A site that mixes exposed aromatic rings with basic side chains poses a double problem: a binder must cover the nonpolar surface while providing partners for the charges and backbone groups beside it. The site considered here, on cytochrome c from Hyphomicrobiales, is of this kind and is built almost entirely from loops. All structures and outcomes below are computed predictions, and none has been tested experimentally.

Target sequence: MDRYADIVGILEGAVSSDDIGAHKNFWRTLTRDEFVAYKVFGSVALIAPSKVGNGFDPVESNLVKALEARQPFGRDVGVAGATFRRMPAGRPVVSQDQIDRVRAWLEAGAPA

Starting minibinder, 70 residues: SNYFPFMPEAEMRRLEREVEEMDEDSLEEYLRWLRTQDVGRFPREQYEQARRLFLLARRVLRRKRRERRQ

A model of the two together, with the target as the first chain:
């Protein structure tokens, strides 16, 4: 069972230590509780709650949409009409195995 | 989801400081996102917040573009 630190490890591996946009590395200063409540631009929720029980919804979570280049993400990789770039931008994609770990962590309630 | 919320003034000021520090690519994304907002449906105070941030972001982006060319 992956814990919050394991997910942070995936995100850190996706960006280099030199890739320091303030909002690109937000996880570095956040606890698990702060992370699941985090809003990019003070507005765009990173994580979506599940509507049907406890836990979180990876399909609706902007973190997962960004990793998978699903609307509204992927403008830089050819998703027509997308507002935002994919996560990571300008770097290799996060593997589907790693994205699946993020999804499973969310479905399990994002354990600390 | 992806809509602009009403924010307490302390959060507005924090976000304004963040906007001042964004790079050009982030500013372009932020402005693009703000343009997607259905501001005609906003209460007046929420509209005014979105307008403040839009004008700031546009001003910062224009300044950064000028500095890059020089």
């Amino acid at each position: 069972m992956d814990r919050y630190a394991d997910i942070v490890g995936i995100l850190e591996g996706a960006v280099s230590s030199d890739d320091i946009g303030a909002h690109k590395n937000f996880w570095r200063t956040l606890t698990r509780d702060e992370f699941v409540a985090y809003k990019v631009f003070g507005s765009v929720a990173l994580i979506a709650p599940s509507k049907v029980g406890n836990g979180f919804d990876p399909v609706e979570s902007n973190l997962v949409k960004a990793l998978e280049a699903r609307q509204p993400f992927g403008r830089d990789v050819g998703v027509a009409g997308a507002t935002f770039r994919r996560m990571p931008a300008g770097r290799p994609v996060v593997s589907q195995d790693q994205i699946d770990r993020v999804r499973a962590w969310l479905e399990a309630g994002a354990p600390a | 989801s992806n809509y602009f919320p009403f924010m307490p003034e302390a959060e507005m000021r924090r976000l304004e400081r963040e906007v001042e520090e964004m790079d050009e690519d982030s500013l372009e994304e932020y402005l693009r996102w703000l343009r997607t907002q259905d501001v005609g449906r906003f209460p007046r105070e929420q509209y005014e917040q979105a307008r403040r941030l839009f004008l700031l972001a546009r001003r910062v982006l224009r300044r950064k573009r000028r500095e890059r060319r020089q």

In the starting model, binder residues L15, M22 and Y30 gather around target F41, while the binder's second helix runs past target residues T83 to R85. Each mutant is made from, and compared with, the reference, meaning the best design so far. Substitutions are always in the binder, and target residues are identified as such.

## Mutant 1: D25E

D25, in helix 2, forms a salt bridge with target R85. Modelled in complex with the target, the D25E mutant is seemingly no different as a binder. The longer glutamate rests against target R85 without the salt bridge, and binder S26 gains a hydrogen bond to the backbone of target A22. These changes may offset each other. The starting design remains the reference.

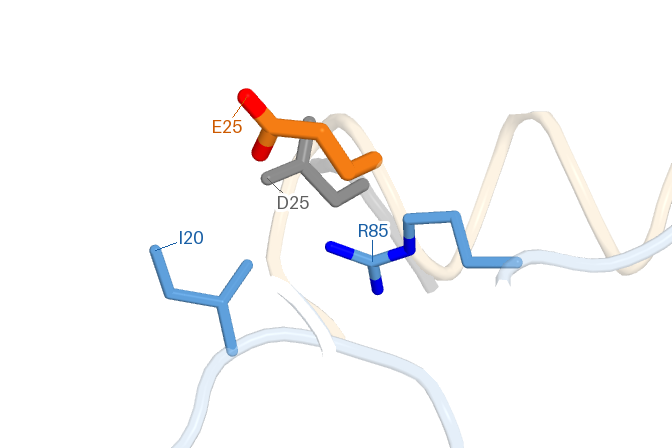
D25E near target I20 and R85, with the old side chain in gray, the new one in orange and target residues in blue. Only one of the repeated predictions is pictured each time, with dashes for its possible hydrogen bonds; the text goes by what most predictions agree on, which may be fewer bonds.

## Mutant 2: Y30L

Y30, in helix 2, lies against target F41. For Y30L, the predicted binding verdict is neutral. Leucine keeps this contact, suggesting that an aliphatic side chain can serve here. Binder W33 also reaches target F41, and binder D23 pairs with target K24, but the substitution is not retained.

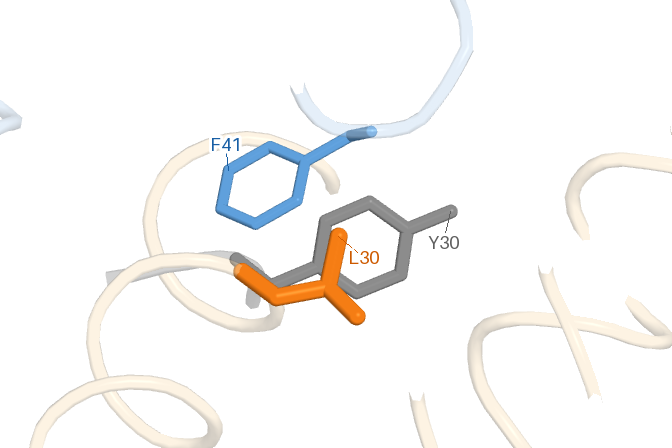
Y30L beside target F41.

## Mutant 3: F4Y

F4, in the N-terminal loop, only grazes target S43. Predicted binding after F4Y is tentatively reduced. Tyrosine makes the same marginal contact, and although binder W33 gains contact with target F41, binder N2 loses its hydrogen bond to target N62. The added hydroxyl may shift the loop.

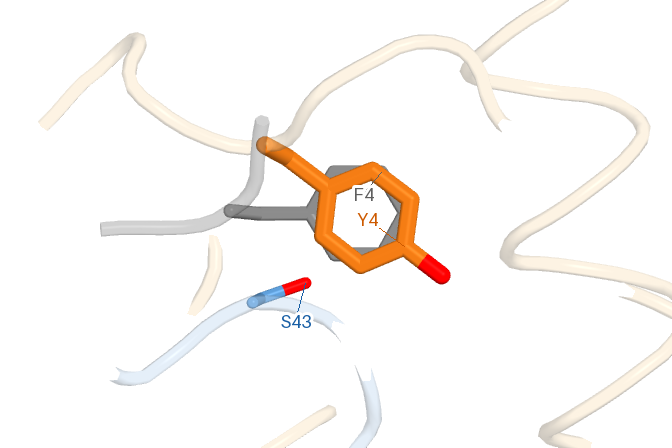
F4Y beside target S43.

## Mutant 4: R32E

R32, in helix 2, contacts target R75 despite their like charges, and both touches target T83 and hydrogen-bonds to its backbone. In the model, R32E appears to be a weaker binder. It cannot be placed reliably on the target. Charge reversal should relieve repulsion, but a glutamate side chain cannot donate a hydrogen bond to the backbone, which may matter more.

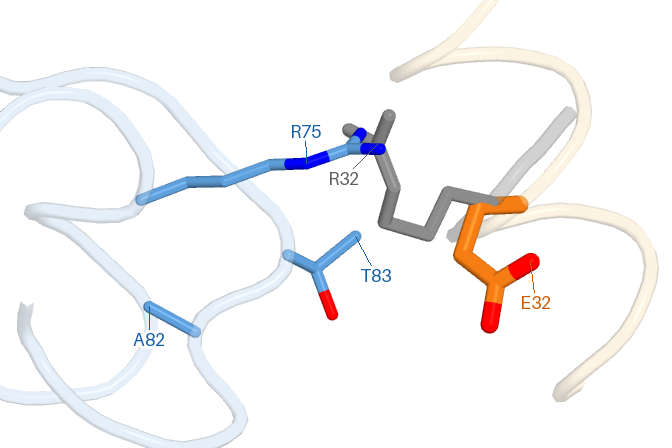
R32E with target R75, A82 and T83.

## Mutant 5: L15Y + M22L

L15 in helix 1 and M22 in the following loop both touch target F41. The computed verdict on L15Y + M22L is strongly unfavorable. No well-defined binding arrangement emerges. A bulkier ring and a shorter, branched side chain could each spoil the fit around the target's phenylalanine, and their effects cannot be separated.

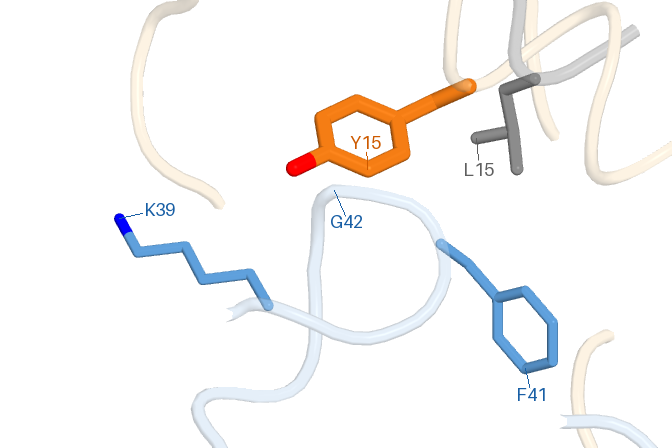
L15Y with target K39, F41 and G42.

## Mutant 6: E29W + Y30W

In helix 2, E29 lies against target F84 and holds target R85 through a salt bridge and a hydrogen bond to its backbone, while binder Y30 touches target F41. After E29W + Y30W, binding is expected to fall sharply. The binder's placement becomes uncertain. Loss of the carboxylate, crowding by adjacent indoles, or both may be responsible.

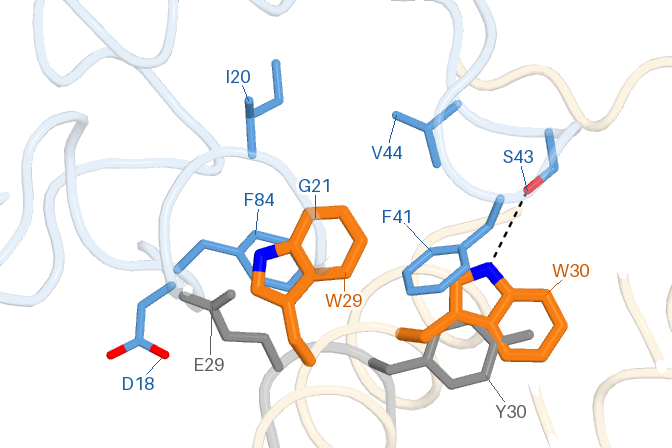
E29W + Y30W among target residues including F41, S43, V44 and F84.

## Mutant 7: Y3T + S26T

Y3, in the N-terminal loop, brushes target S43, and S26, in helix 2, hydrogen-bonds to target H23. Modelled with the target, Y3T + S26T is seemingly a stronger binder. T3 makes no persistent contact, whereas T26 nestles against target H23 and F41, and binder D25 adds packing against target R85. The extra methyl group at position 26 plausibly fills space, although neither substitution is tested alone. Both enter the new reference.

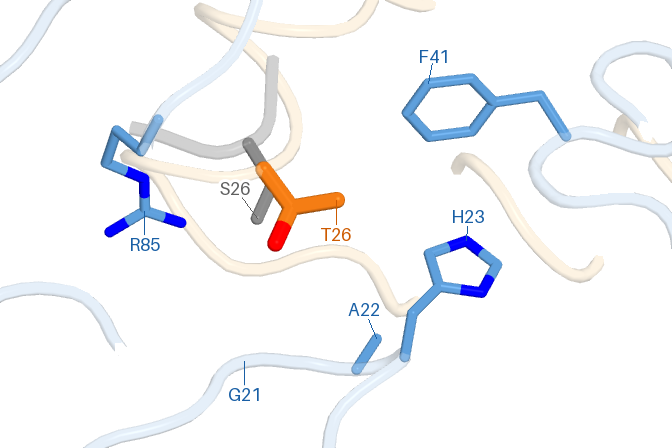
S26T with target A22, H23, F41 and R85.

## Mutant 8: V39T

Binder V39 sits in a loop and has no lasting contact with the target. For V39T, the modelled verdict is neutral. Threonine, similar in shape but polar, also stays out of the interface, and the reference is unchanged.

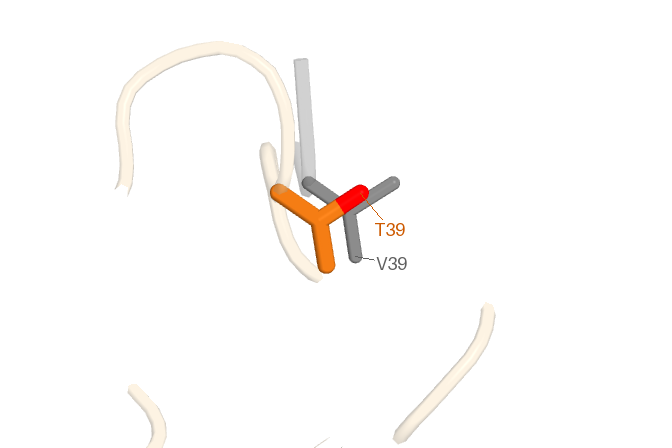
V39T, with no target residue near enough to draw.

## Mutant 9: R14W + E29P

R14, in helix 1, has no stable target contact, while E29 engages target F84 and R85. Predicted binding after R14W + E29P is greatly reduced. The model yields no dependable complex. Proline removes the charge and may distort helix 2, but a contribution from the tryptophan cannot be excluded.

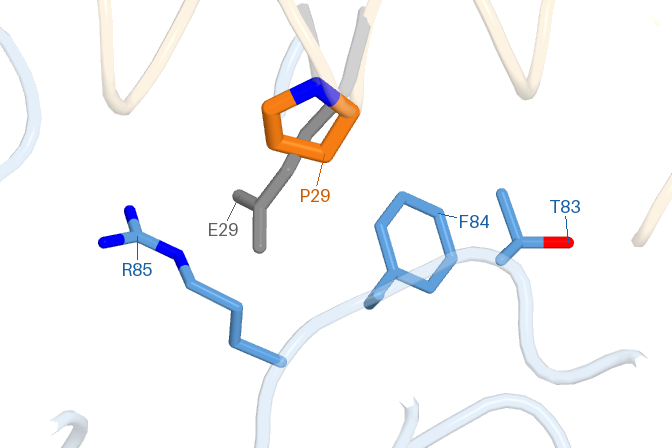
E29P, laid onto the earlier design's pose, with target T83, F84 and R85.

## Mutant 10: E29Q

E29Q puts a neutral amide of similar size in place of the carboxylate that pairs with target R85. As modelled, this mutant appears to be a much weaker binder. Q29 touches target V77 and F84 and keeps the hydrogen bond to the backbone of target R85, but the salt bridge is gone. Binder R32 also loses its hydrogen bond to target T83. Because shape is nearly preserved, the result points to the negative charge as important.

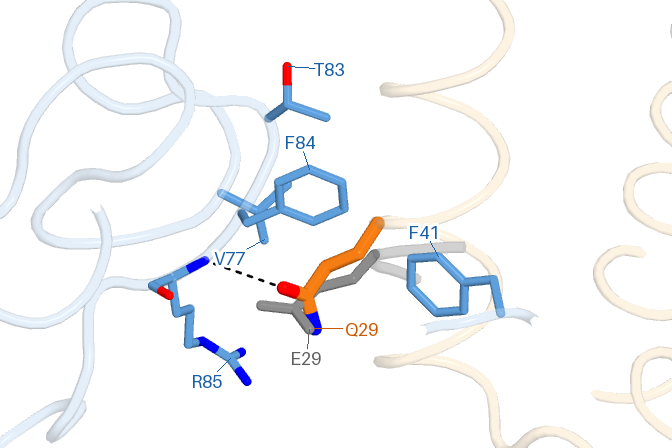
E29Q with target V77, T83, F84 and R85.

## Mutant 11: Q46K

Q46, in helix 3, makes no sustained contact with the target. The predicted verdict on Q46K is neutral. Lysine makes none either, so its charge is probably too remote to matter. The substitution is not kept.

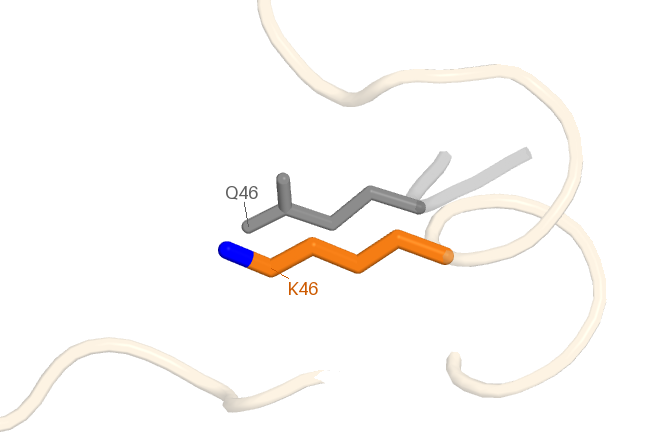
Q46K, with no target residue within drawing range.

## Mutant 12: W33F

W33, in helix 2, rests on target S43, V44 and F84. Computed binding after W33F is tentatively improved. Phenylalanine keeps the same partners, and binder M7 gains contact with target G42. Meanwhile, target R85 loses its salt bridge and packing with binder D25, as well as its packing with binder E29. The smaller, less polar ring may fit better, though the contacts alone do not explain the gain. W33F joins the reference.

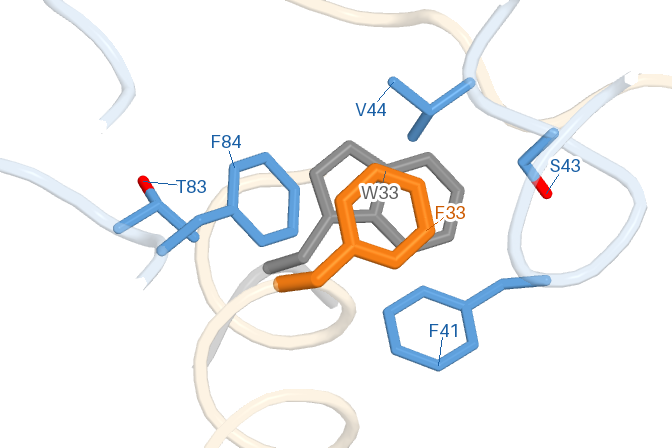
W33F with target F41, S43, V44 and F84.

## Mutant 13: L15D

L15 contributes to the nonpolar cluster around target F41. In the modelled complex, L15D is seemingly a far weaker binder. Aspartate scarcely reaches the ring, and binder M7 leaves target G42, although binder T26 gains a hydrogen bond to the backbone of target A22. A short, charged side chain probably covers the ring poorly and is costly to remove from water.

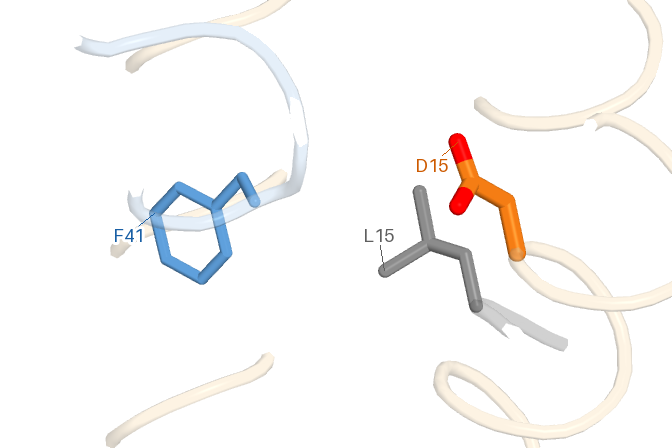
L15D beside target F41.

## Mutant 14: E18F + T26L

E18, in helix 1, has no regular target partner, while T26 touches target H23 and F41. For E18F + T26L, the predicted binding verdict is strongly unfavorable. The binder has no reliable position on the target. Leucine may be too large for the space threonine occupies, or the new phenylalanine may disturb helix 1.

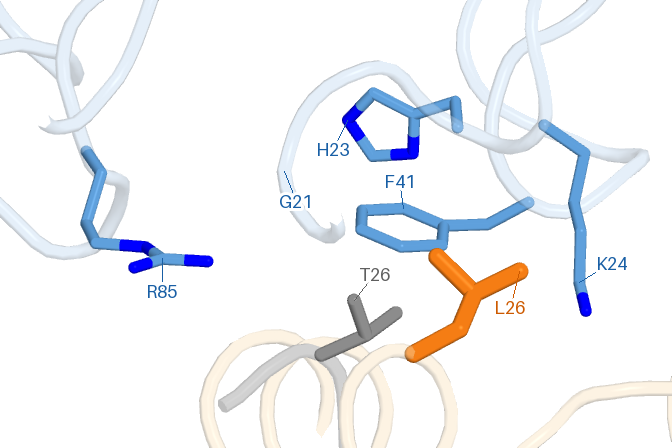
T26L with target H23, K24, F41 and R85.

## Mutant 15: E29Y

In the reference, E29 still touches target F84 and bonds to both the side chain and backbone of target R85. Binding after E29Y is predicted to drop steeply. No trustworthy arrangement is found. Any ring stacking that tyrosine could offer apparently fails to replace the carboxylate's interactions.

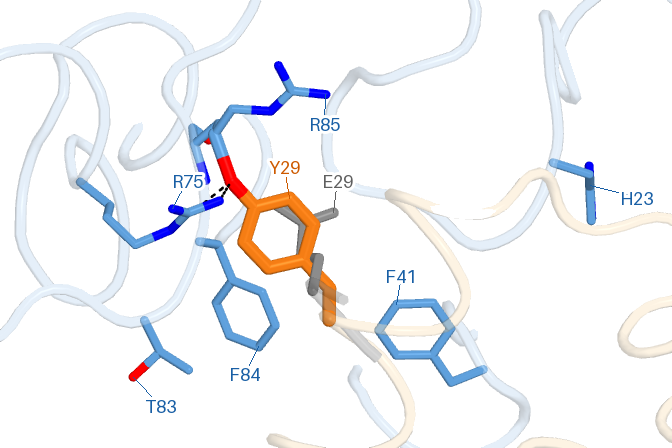
E29Y with target R75, T83, F84 and R85.

## Mutant 16: P5L

P5, in the N-terminal loop, lies against target G42 and S43. Modelled on the target, P5L appears to bind more strongly. Leucine contacts target K39 and S43 and forms a backbone hydrogen bond to the latter. Binder N2 gains contact with target V44, while binder M7 loses target G42. Replacing proline frees a backbone NH and relaxes the chain, which may let the loop settle against the target. P5L is carried into the reference.

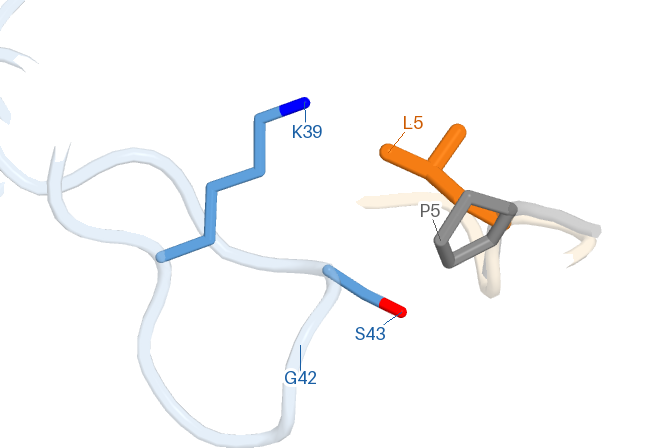
P5L with target K39, G42 and S43.

## Mutant 17: R32W

R32 lies alongside target R75 and hydrogen-bonds to the backbone of target T83. The computed verdict on R32W is strongly unfavorable. Tryptophan touches target T83 without that bond, and binder T26 loses a hydrogen bond that it makes to target R85 in the reference. As with R32E, removing the like charge does not seem to compensate for losing arginine's reach and hydrogen bonding.

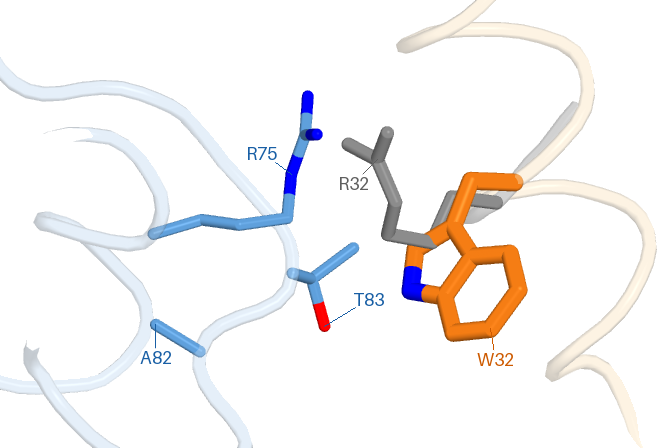
R32W with target R75, A82 and T83.

## Mutant 18: E29D

E29D shortens, by one methylene group, the acidic side chain that engages target F84 and R85. Predicted binding after this substitution is greatly reduced. D29 forms salt bridges with target R75 and R85, but loses the packing on target F84 and R85 and the hydrogen bond to the latter's backbone. Binder R32 also loses its bond to target T83. Charge alone therefore seems insufficient without glutamate's length.

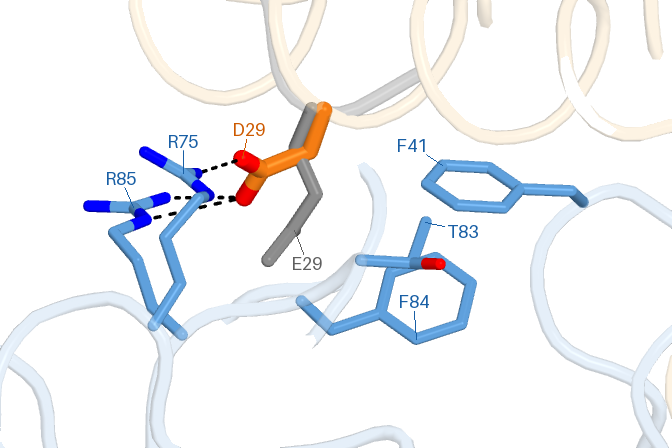
E29D with target R75, T83, F84 and R85.

## Mutant 19: V39T + Q46K

Neither binder V39, in a loop, nor Q46, in helix 3, holds a steady contact with the target. In the model, V39T + Q46K binds about as well as the reference. Both new residues remain outside the interface, as they do singly, and the pair is not adopted.

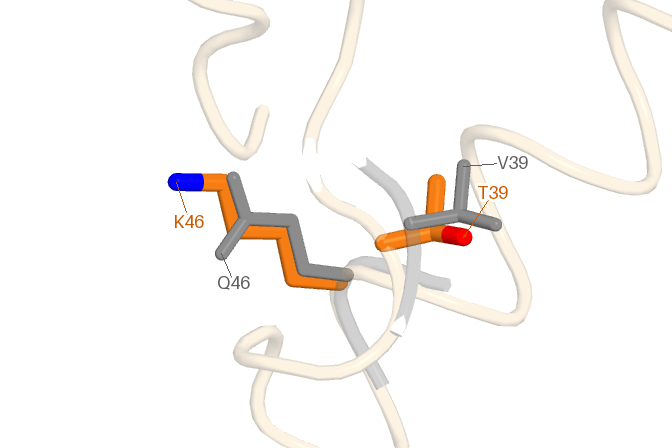
V39T + Q46K, with no target residue close enough to show.

## The resulting design

The best design is mutant 16, which carries Y3T + P5L + S26T + W33F. It is predicted to bind far better than the starting design, and its interface is modelled with confidence.

Final sequence: SNTFLFMPEAEMRRLEREVEEMDEDTLEEYLRFLRTQDVGRFPREQYEQARRLFLLARRVLRRKRRERRQ

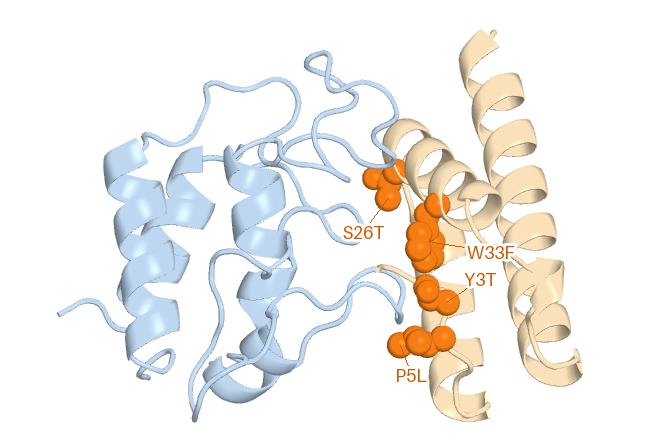
The whole final complex, with the target in pale blue, the binder in pale orange and side chains that differ from the start as orange spheres.

The predictions favor a nonpolar enclosure for target F41, supplied by binder L15, M22, T26 and Y30. Position 30 accepts leucine as well as tyrosine, and threonine appears to suit position 26, although that evidence comes from double mutants. Phenylalanine is preferred to tryptophan at position 33, against target S43, V44 and F84. At the edges, the models favor leucine over proline at position 5, with a backbone hydrogen bond to target S43, while binder N2 bonds to target N62 and binder D23 pairs with target K24.

Along target T83 to R85, the predictions favor precise polar contacts: glutamate at position 29, apparently for both charge and length, and arginine at position 32, which reaches the target backbone despite the nearby positive charge. The substitutions tried at binder positions 39 and 46 offer no predicted gain. The changes to avoid, according to the models, are neutralizing, shortening or enlarging E29, exchanging R32 for an acid or a bulky ring, and placing a carboxylate at position 15 beside target F41.